Nanobody design against an IrrE N-terminal-like protein from Companilactobacillus

Target, an IrrE N-terminal-like domain-containing protein (possibly one domain of it): MSDVTTYLLNYALDNHIGFELLNGIDSDWPSLAIPERNMMFINTNWYKQEELPMVVAHEIGHMLNGDSCYMYDKSGVGKINAESAANKVAIDLLLQYCKDYDIHFNSYIMFLQQFCIPLRYEYIAKRKMVVM

Starting nanobody: QVQLVESGGGLVQAGGSLRLSCAASGALSSLGAVTWFRQAPGKEREFVAAVFGSGSITTYLPSVKGRFTISRDNAKNTVYLQMSSLKPEDTAVYYCGGFEKGPSYDTFRKEYWGQGTQVTVSS

The predicted pose of the binder on its target:
Amino acid sequence: MSDVTTYLLNYALDNHIGFELLNGIDSDWPSLAIPERNMMFINTNWYKQEELPMVVAHEIGHMLNGDSCYMYDKSGVGKINAESAANKVAIDLLLQYCKDYDIHFNSYIMFLQQFCIPLRYEYIAKRKMVVM
Amino acid sequence: QVQLVESGGGLVQAGGSLRLSCAASGALSSLGAVTWFRQAPGKEREFVAAVFGSGSITTYLPSVKGRFTISRDNAKNTVYLQMSSLKPEDTAVYYCGGFEKGPSYDTFRKEYWGQGTQVTVSS
């Protein structure tokens, strides 16, 4: 398990977020947060291990936001907003990890690539890293 | 593409049993997780149970644990919710949902939901 994934799981423990690590399941099976259960299920057998930090940070985002509408909104607008909000939290957590471990990037694009963050969130990373 | 259809709901006396089915029109194996939610009139939807992967990993709402069993039969393209020791508070419309395989942070990854099946438990 990578240093950044361990950092994120320790963050979850420190914030009383329940989690279960699943390593005996299909490698392409998605992780899932269930805030009503105070539990997130993390597929540590994920076939792209480089994505795992973003996966964990994203699920923590759902747990912190309490996305109770996420699965219920058939219009899709509530889902998009909840997913985007979870990804904003994920970016904050990954930036905090970089601060705590004195990790620097020459550009916000390199940060996005390092953590497999979708490029459509570049403006968020750019703004947060400029202020830093 | 997957369509989900719930069935097996109905009226039952307290202490009784029902088995709900969630039939998939596409390959059930394309879904990483299948969940059941329920919604009683005037209340928010409530998570009930989930089955992950090939079916060996399950989780439940605490108030139904020990009474409800979720299972997955990929050969029949169906997920079941076996409900026993039913109580009036279990009365609700039950919905199944399915989640595509893929990274959970991808906002374009598809989710599928059924239309629901009514369960009514009389005292």

Residues are numbered sequentially along each chain, not by an antibody scheme. All structures and effects on binding described here are computed predictions, not laboratory measurements.

At the start, the nanobody's CDR2 covers a hydrophobic patch formed by target Leu22, Ile25, Trp29, Leu32 and Phe41. CDR3 runs from the target loop around Asp28, past the helix carrying Met54, Val55 and His58, to a charged region around Lys79, Glu83 and Arg120. Framework residues meet target Ile34, Arg37 and Tyr72.

Step 1. The changes are phenylalanine 52 to asparagine and serine 104 to asparagine. Binder Phe52, in CDR2, rests against target Trp29, Leu32 and Phe41, while Ser104, in CDR3, hydrogen-bonds to Glu59 and, through its backbone, to His58. The design ranks far lower. It has no reliably predicted binding position, so new contacts cannot be read. Replacing a ring with a small amide on a hydrophobic patch is a plausible cause, though either change could contribute.

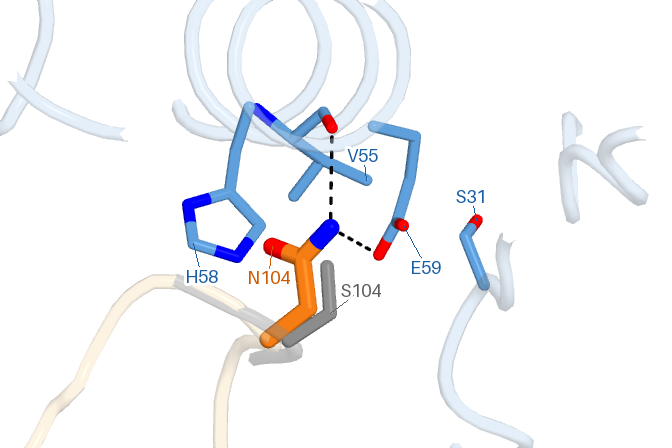
Serine 104 to asparagine near target Val55, His58 and Glu59, with the old side chain gray, the new one orange and target residues blue. Each close-up shows one of several predicted models, with close polar atoms joined by dashes; some don't hold up in repeat predictions, and the text doesn't count them.

Step 2. The same positions, with the same initial contacts, take phenylalanine 52 to tryptophan and serine 104 to arginine. The ranking is about level, and the starting design stays. Trp52 keeps the old partners, adds target Leu22 and Ile25, and hydrogen-bonds to the Pro30 backbone. Arg104 forms salt bridges with target Glu59 and Glu83, while binder Lys101 loses its bridge to Asp28. The patch appears to have room for a larger ring, but the added contacts bring no net gain.

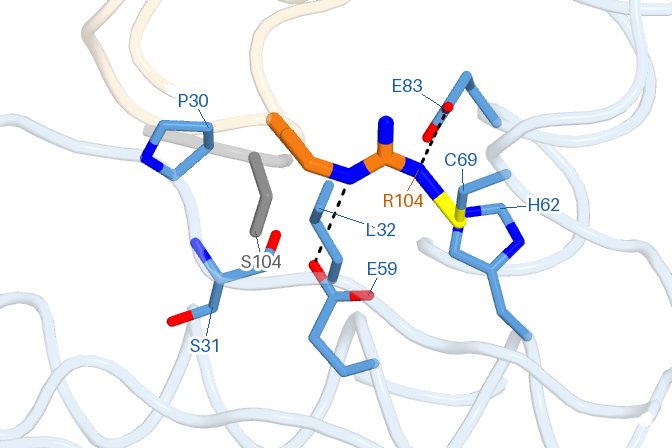
Serine 104 to arginine, with target Pro30, Leu32, Glu59 and Glu83.

Step 3. Threonine 35 to phenylalanine alters a CDR1 residue that only grazes target Leu32. The design ranks about the same and is set aside. Phe35 lies against target Tyr70, as does framework Phe47, so a ring seems to fit here without offering an advantage.

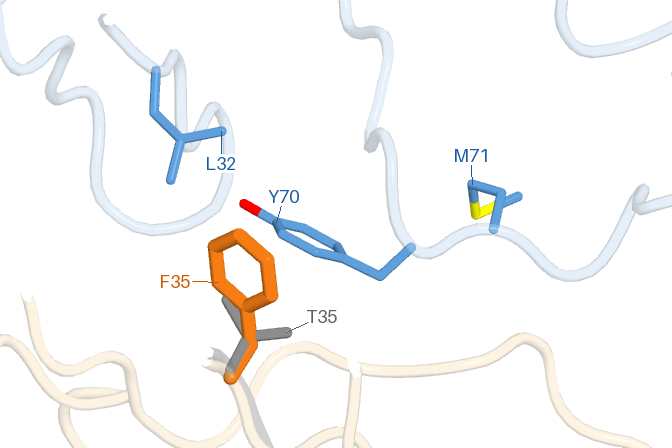
Threonine 35 to phenylalanine, with target Leu32, Tyr70 and Met71.

Step 4. CDR3 takes phenylalanine 99 to isoleucine and proline 103 to glycine. Phe99 has slight contact with target Met71, and Pro103 leans on Trp46. This pair ranks higher and becomes the best design so far. The nanobody shifts on the target: Ile99 meets Leu32, and the Gly103 backbone hydrogen-bonds to Tyr47. Binder Ser104 gives up its bond to target His58 and gains one to Glu51. A smaller hydrophobic side chain and a more flexible backbone may let the loop settle better, but their effects cannot be separated.

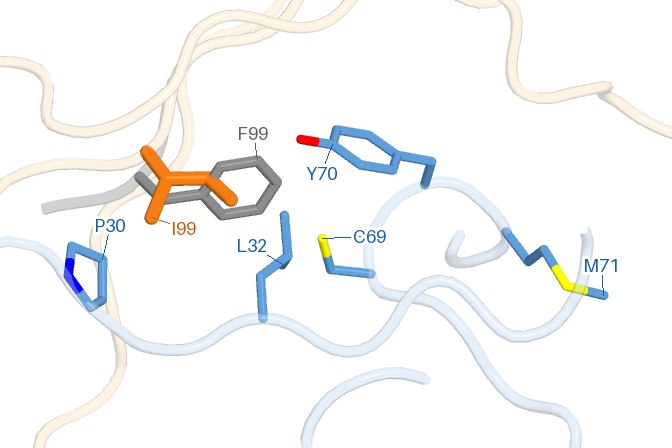
Phenylalanine 99 to isoleucine, with target Pro30, Leu32, Tyr70 and Met71.

Step 5. Phenylalanine 108 to tyrosine adds a hydroxyl to a CDR3 ring that now lies along target Lys79. The ranking hardly moves, and the change is not kept. Tyr108 touches both Lys79 and Ile80, while binder Arg109 loses hydrogen bonds to target Ser31 and Lys79. The gains and losses may offset each other.

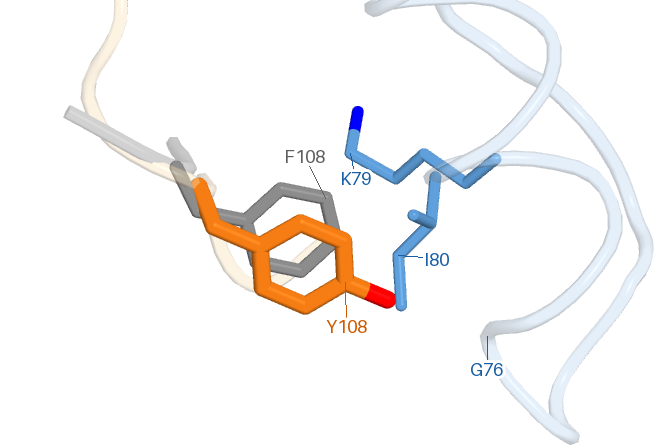
Phenylalanine 108 to tyrosine, with target Gly76, Lys79 and Ile80.

Step 6. Isoleucine 99 to leucine reshapes the side chain resting on target Leu32. The result is about even with the best design so far, so Ile99 stays. Leu99 contacts target Cys69 and Tyr70 instead, suggesting that an aliphatic residue here can find hydrophobic partners in either direction.

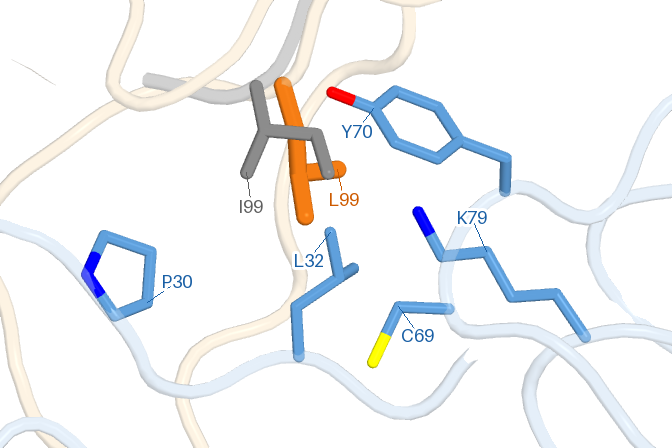
Isoleucine 99 to leucine, with target Leu32, Cys69 and Tyr70.

Step 7. The changes are threonine 107 to glutamate and phenylalanine 108 to aspartate, both in CDR3. Thr107 has no consistent partner at this stage, and Phe108 contacts target Lys79. The design ranks higher, and both changes carry forward. Glu107 only brushes target Arg120, and Asp108 makes no lasting contact, so direct contacts explain little. Negative charge near Lys79 and Arg120 may help at a distance. Elsewhere, the hydrogen bond to target Tyr47 passes to the binder's Gly102 backbone, and Ser104 settles against Trp46.

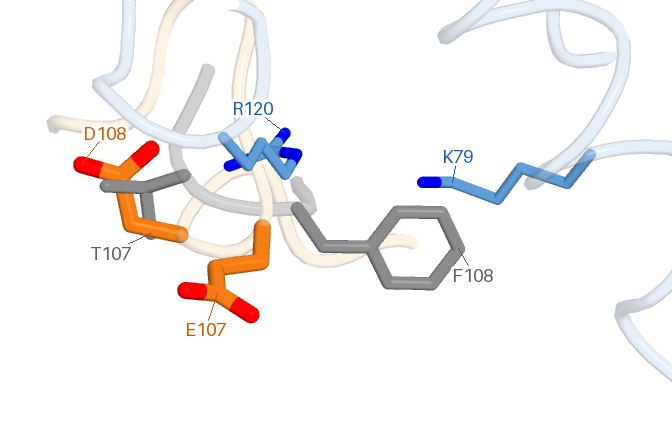
Threonine 107 to glutamate and phenylalanine 108 to aspartate, with target Lys79 and Arg120.

Step 8. Phenylalanine 52 to arginine is paired with serine 104 to arginine. Phe52 sits against target Trp29 and Phe41, while Ser104 touches Trp46 and hydrogen-bonds to Glu51. The pair ranks far lower. Arg52 still reaches Trp29 and Phe41, and Arg104 only skims Glu51. A charge on the hydrophobic patch is probably costly even when it touches the same residues, although the loss of Ser104's contacts may also matter.

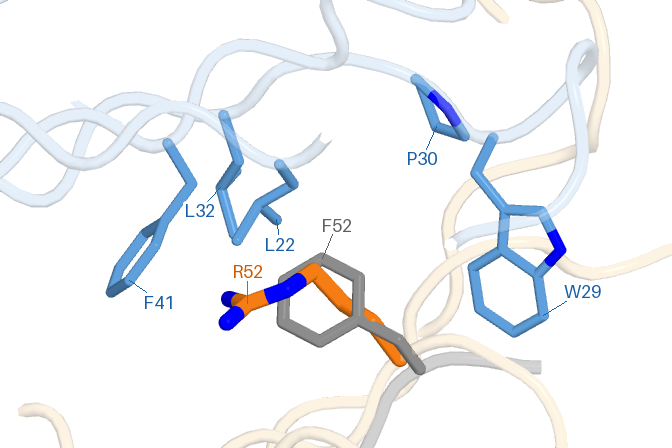
Phenylalanine 52 to arginine, with target Trp29, Leu32 and Phe41.

Step 9. Isoleucine 57 to aspartate accompanies serine 104 to arginine. Ile57, in CDR2, contacts target Ile25, and Ser104 still meets Trp46 and Glu51. This design ranks lower. Arg104 forms a salt bridge with Glu51, but Asp57 keeps only faint contact with Ile25. A carboxylate is a poor chemical match for that surface and may account for the drop, though Arg104 is not tested alone.

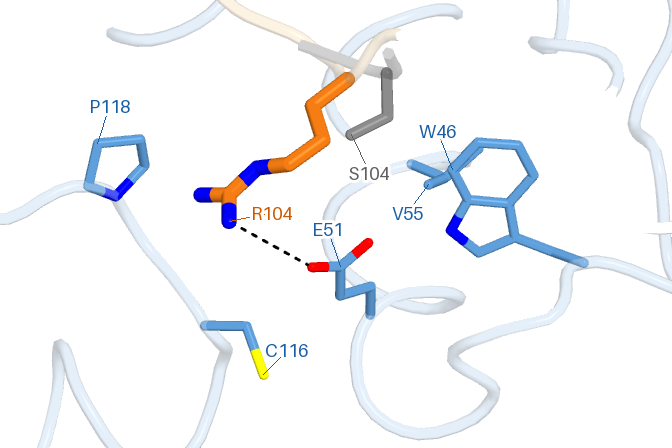
Serine 104 to arginine, with target Trp46, Glu51 and Val55.

Step 10. CDR2 takes serine 54 to leucine and isoleucine 57 to leucine. Ser54 grazes target Trp29, and Ile57 rests on Ile25. There is no clear difference in rank, and neither change is kept. Leu54 finds no regular partner, while Leu57 meets target Leu22. Position 57 seems to accept either aliphatic shape.

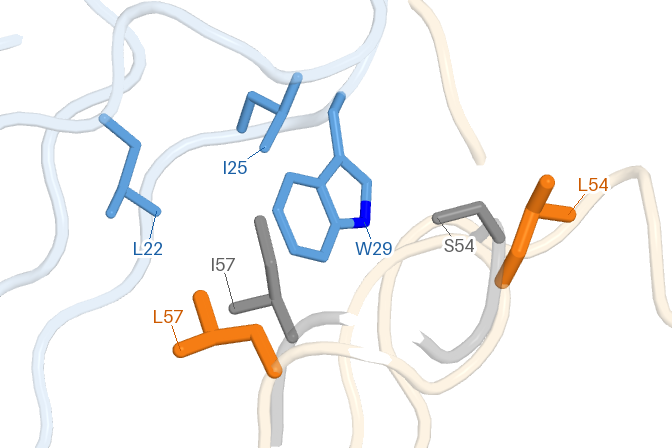
Serine 54 to leucine and isoleucine 57 to leucine, with target Leu22, Ile25 and Trp29.

Step 11. Glycine 53 to methionine adds a side chain where CDR2 passes lightly by target Trp29. The design ranks about equally, so Gly53 stays. Met53 makes no persistent contact with the target, which may explain why its bulk neither helps nor hurts.

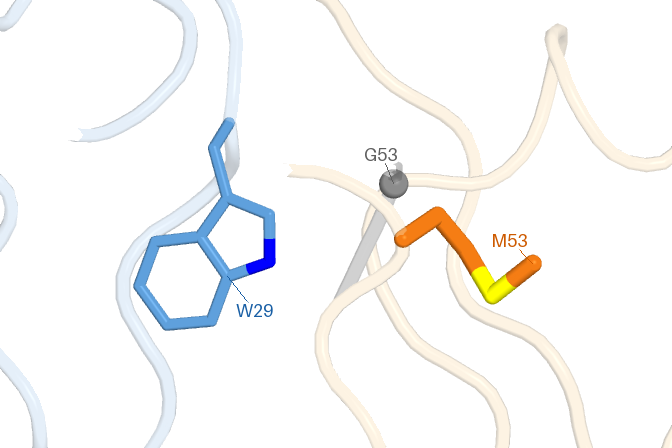
Glycine 53 to methionine, with target Trp29.

Step 12. Tyrosine 105 to methionine replaces a CDR3 residue lodged among target Glu51, Met54, Val55, His58 and Pro118, with hydrogen bonds to Asn87 and the Cys116 backbone. It ranks higher and is the new best design so far. Met105 keeps Met54, Val55, His58 and Pro118 but gives up Glu51 and those hydrogen bonds. The backbone of neighboring Asp106 gains bonds to target Lys79 and Glu83, despite bringing its charge near that glutamate. A flexible, nonpolar side chain probably suits this largely hydrophobic pocket better than a rigid ring and lets the adjoining backbone adjust.

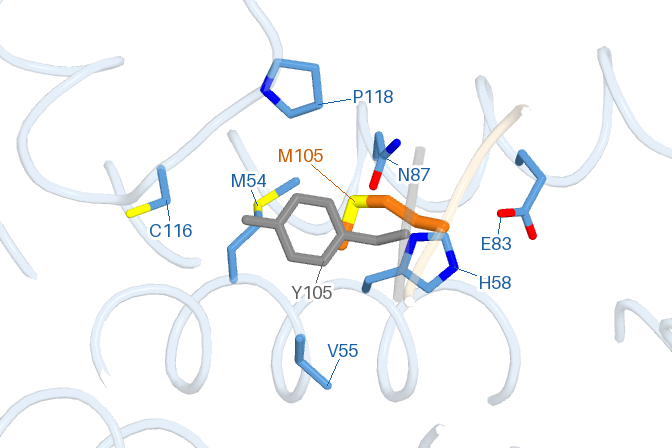
Tyrosine 105 to methionine, with target Met54, Val55, His58 and Pro118.

Step 13. The changes are phenylalanine 52 to serine and glutamate 107 to glycine. Phe52 covers target Trp29, Leu32 and Phe41, and Glu107 now has a salt bridge to Arg120. The variant ranks far lower. Ser52 retains only Trp29, Gly107 has no stable partner, and binder Ile99 loses Leu32. Binder Asp108 takes over the bridge to Arg120, which points toward lost hydrophobic coverage as a cause, without clearing the glycine.

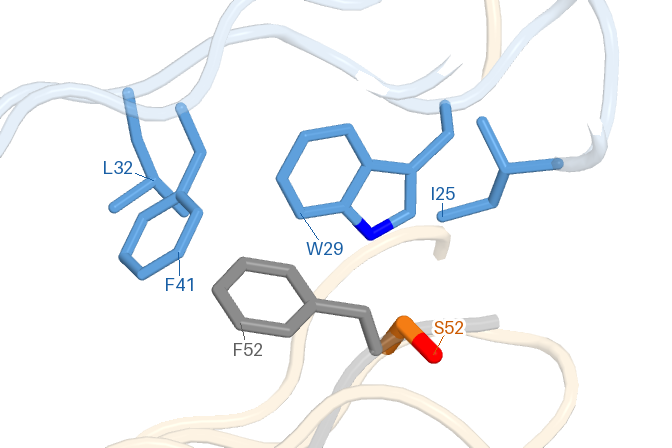
Phenylalanine 52 to serine, with target Trp29, Leu32 and Phe41.

Step 14. Phenylalanine 52 to tyrosine comes with glutamate 111 to tyrosine. Phe52 has the same partners as before, and Glu111, in CDR3, lightly touches target Cys69, Tyr72 and Lys79. The combination ranks lower. Tyr52 leaves Trp29 and Phe41 for Leu22, Ile25 and Pro30, keeping Leu32 and hydrogen-bonding to the Pro30 backbone. Tyr111 lies against Lys79. Tryptophan made that backbone bond in step 2 while keeping Trp29 and Phe41, so leaving those rings may be the cost here, as may removing an acid near Lys79.

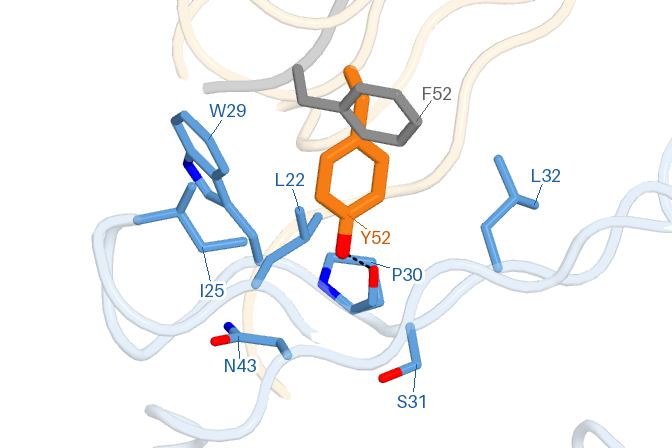
Phenylalanine 52 to tyrosine, with target Leu22, Ile25, Trp29, Pro30 and Leu32.

Step 15. The changes are glycine 53 to aspartate and glycine 103 to glutamate. Gly53 is in slight contact with target Trp29, and Gly103 with Pro30 and Trp46. Together they rank far lower. Asp53 meets Trp29 but sits near the like-charged target Asp26, and Glu103 just reaches Trp46 and Tyr47. Binder Ser104 loses Trp46, and Met105 loses Pro118. Charge repulsion and a disturbed CDR3 are both plausible causes.

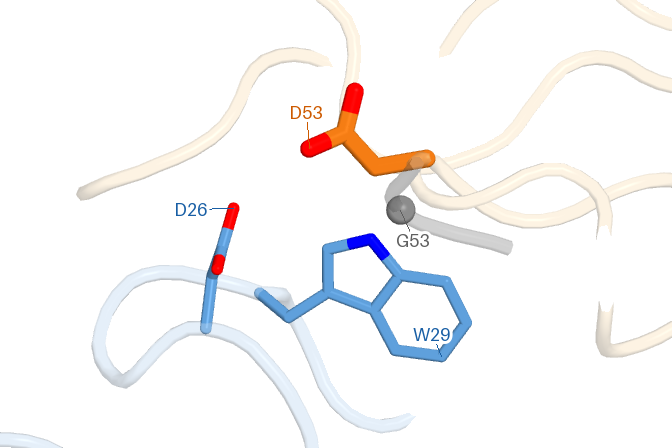
Glycine 53 to aspartate, with target Asp26 and Trp29.

Step 16. The same lightly contacting positions take glycine 53 to serine and glycine 103 to valine. This version ranks lower than the best design so far. Ser53 touches target Trp29, and Val103 grazes Trp46 and Tyr47. Binder Phe52 and Ile99 both lose Leu32, and Ser104 moves from Trp46 toward Lys48 and Glu51. Since methionine was tolerated at 53, reduced backbone freedom at 103 is the likelier explanation, though it is not isolated.

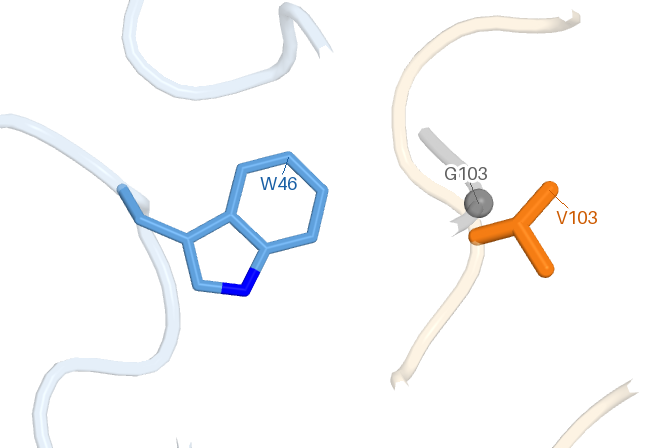
Glycine 103 to valine, with target Trp46.

Step 17. Glutamate 107 to isoleucine replaces the CDR3 residue that forms a salt bridge with target Arg120. The design ranks lower. Ile107 makes only a backbone hydrogen bond to target Lys79. With no other change involved, this supports the inference that an acid at 107 helps by pairing with Arg120.

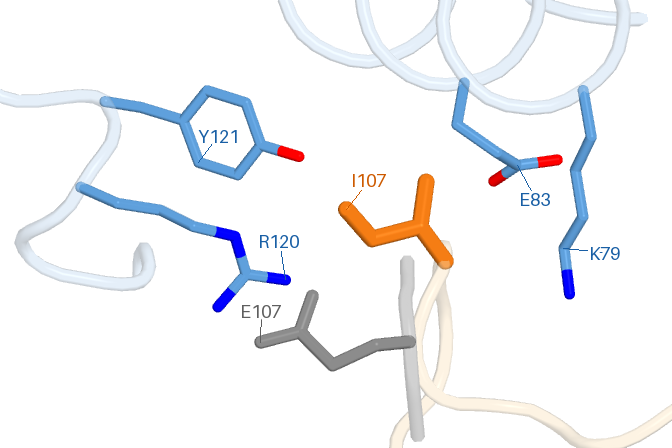
Glutamate 107 to isoleucine, with target Lys79, Glu83, Arg120 and Tyr121.

The best design overall is the one from step 12. It ranks far higher than the start and has a confidently predicted interface. All its changes lie in CDR3: Ile99, Gly103, Met105, Glu107 and Asp108.

Final nanobody: QVQLVESGGGLVQAGGSLRLSCAASGALSSLGAVTWFRQAPGKEREFVAAVFGSGSITTYLPSVKGRFTISRDNAKNTVYLQMSSLKPEDTAVYYCGGIEKGGSMDEDRKEYWGQGTQVTVSS

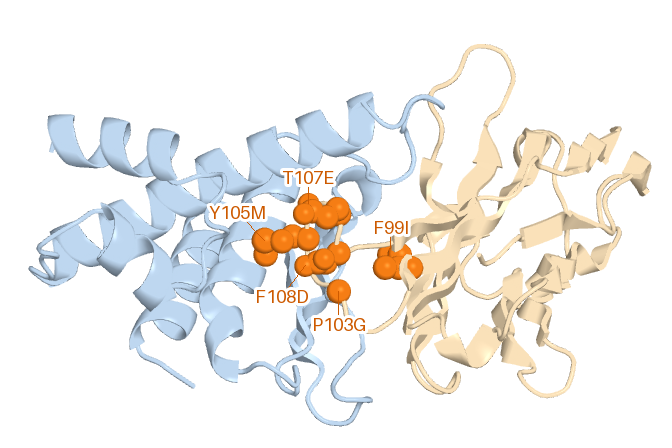
The final complex, with the target pale blue, the binder pale orange and side chains that differ from the start as orange spheres.

The predictions favor a binder that covers two hydrophobic areas of this target. On the Trp29, Leu32 and Phe41 patch, they favor phenylalanine at binder position 52, with tryptophan apparently tolerated, and isoleucine or leucine nearby at 57 and 99. In the pocket formed by target Met54, Val55, His58 and Pro118, they favor methionine over tyrosine at 105. Beside it they favor negative charge facing target Arg120, which binder Asp106 and Glu107 both bridge. Glycine appears to suit 103, where CDR3 passes target Trp46 and Tyr47. The final model also uses framework contacts with target Ile34, Arg37 and Tyr70, and salt bridges from binder Lys101 to Asp26 and Arg109 to Glu59, none tested by changing those binder residues.

The predictions argue against replacing the acid at 107 with a hydrophobic residue. On evidence from paired changes only, they also disfavor small polar or charged residues at 52, an acid at 57, an acid at 53 near target Asp26, and glutamate or valine at 103. Extra bulk at 35, 53 or 54 brings no predicted gain.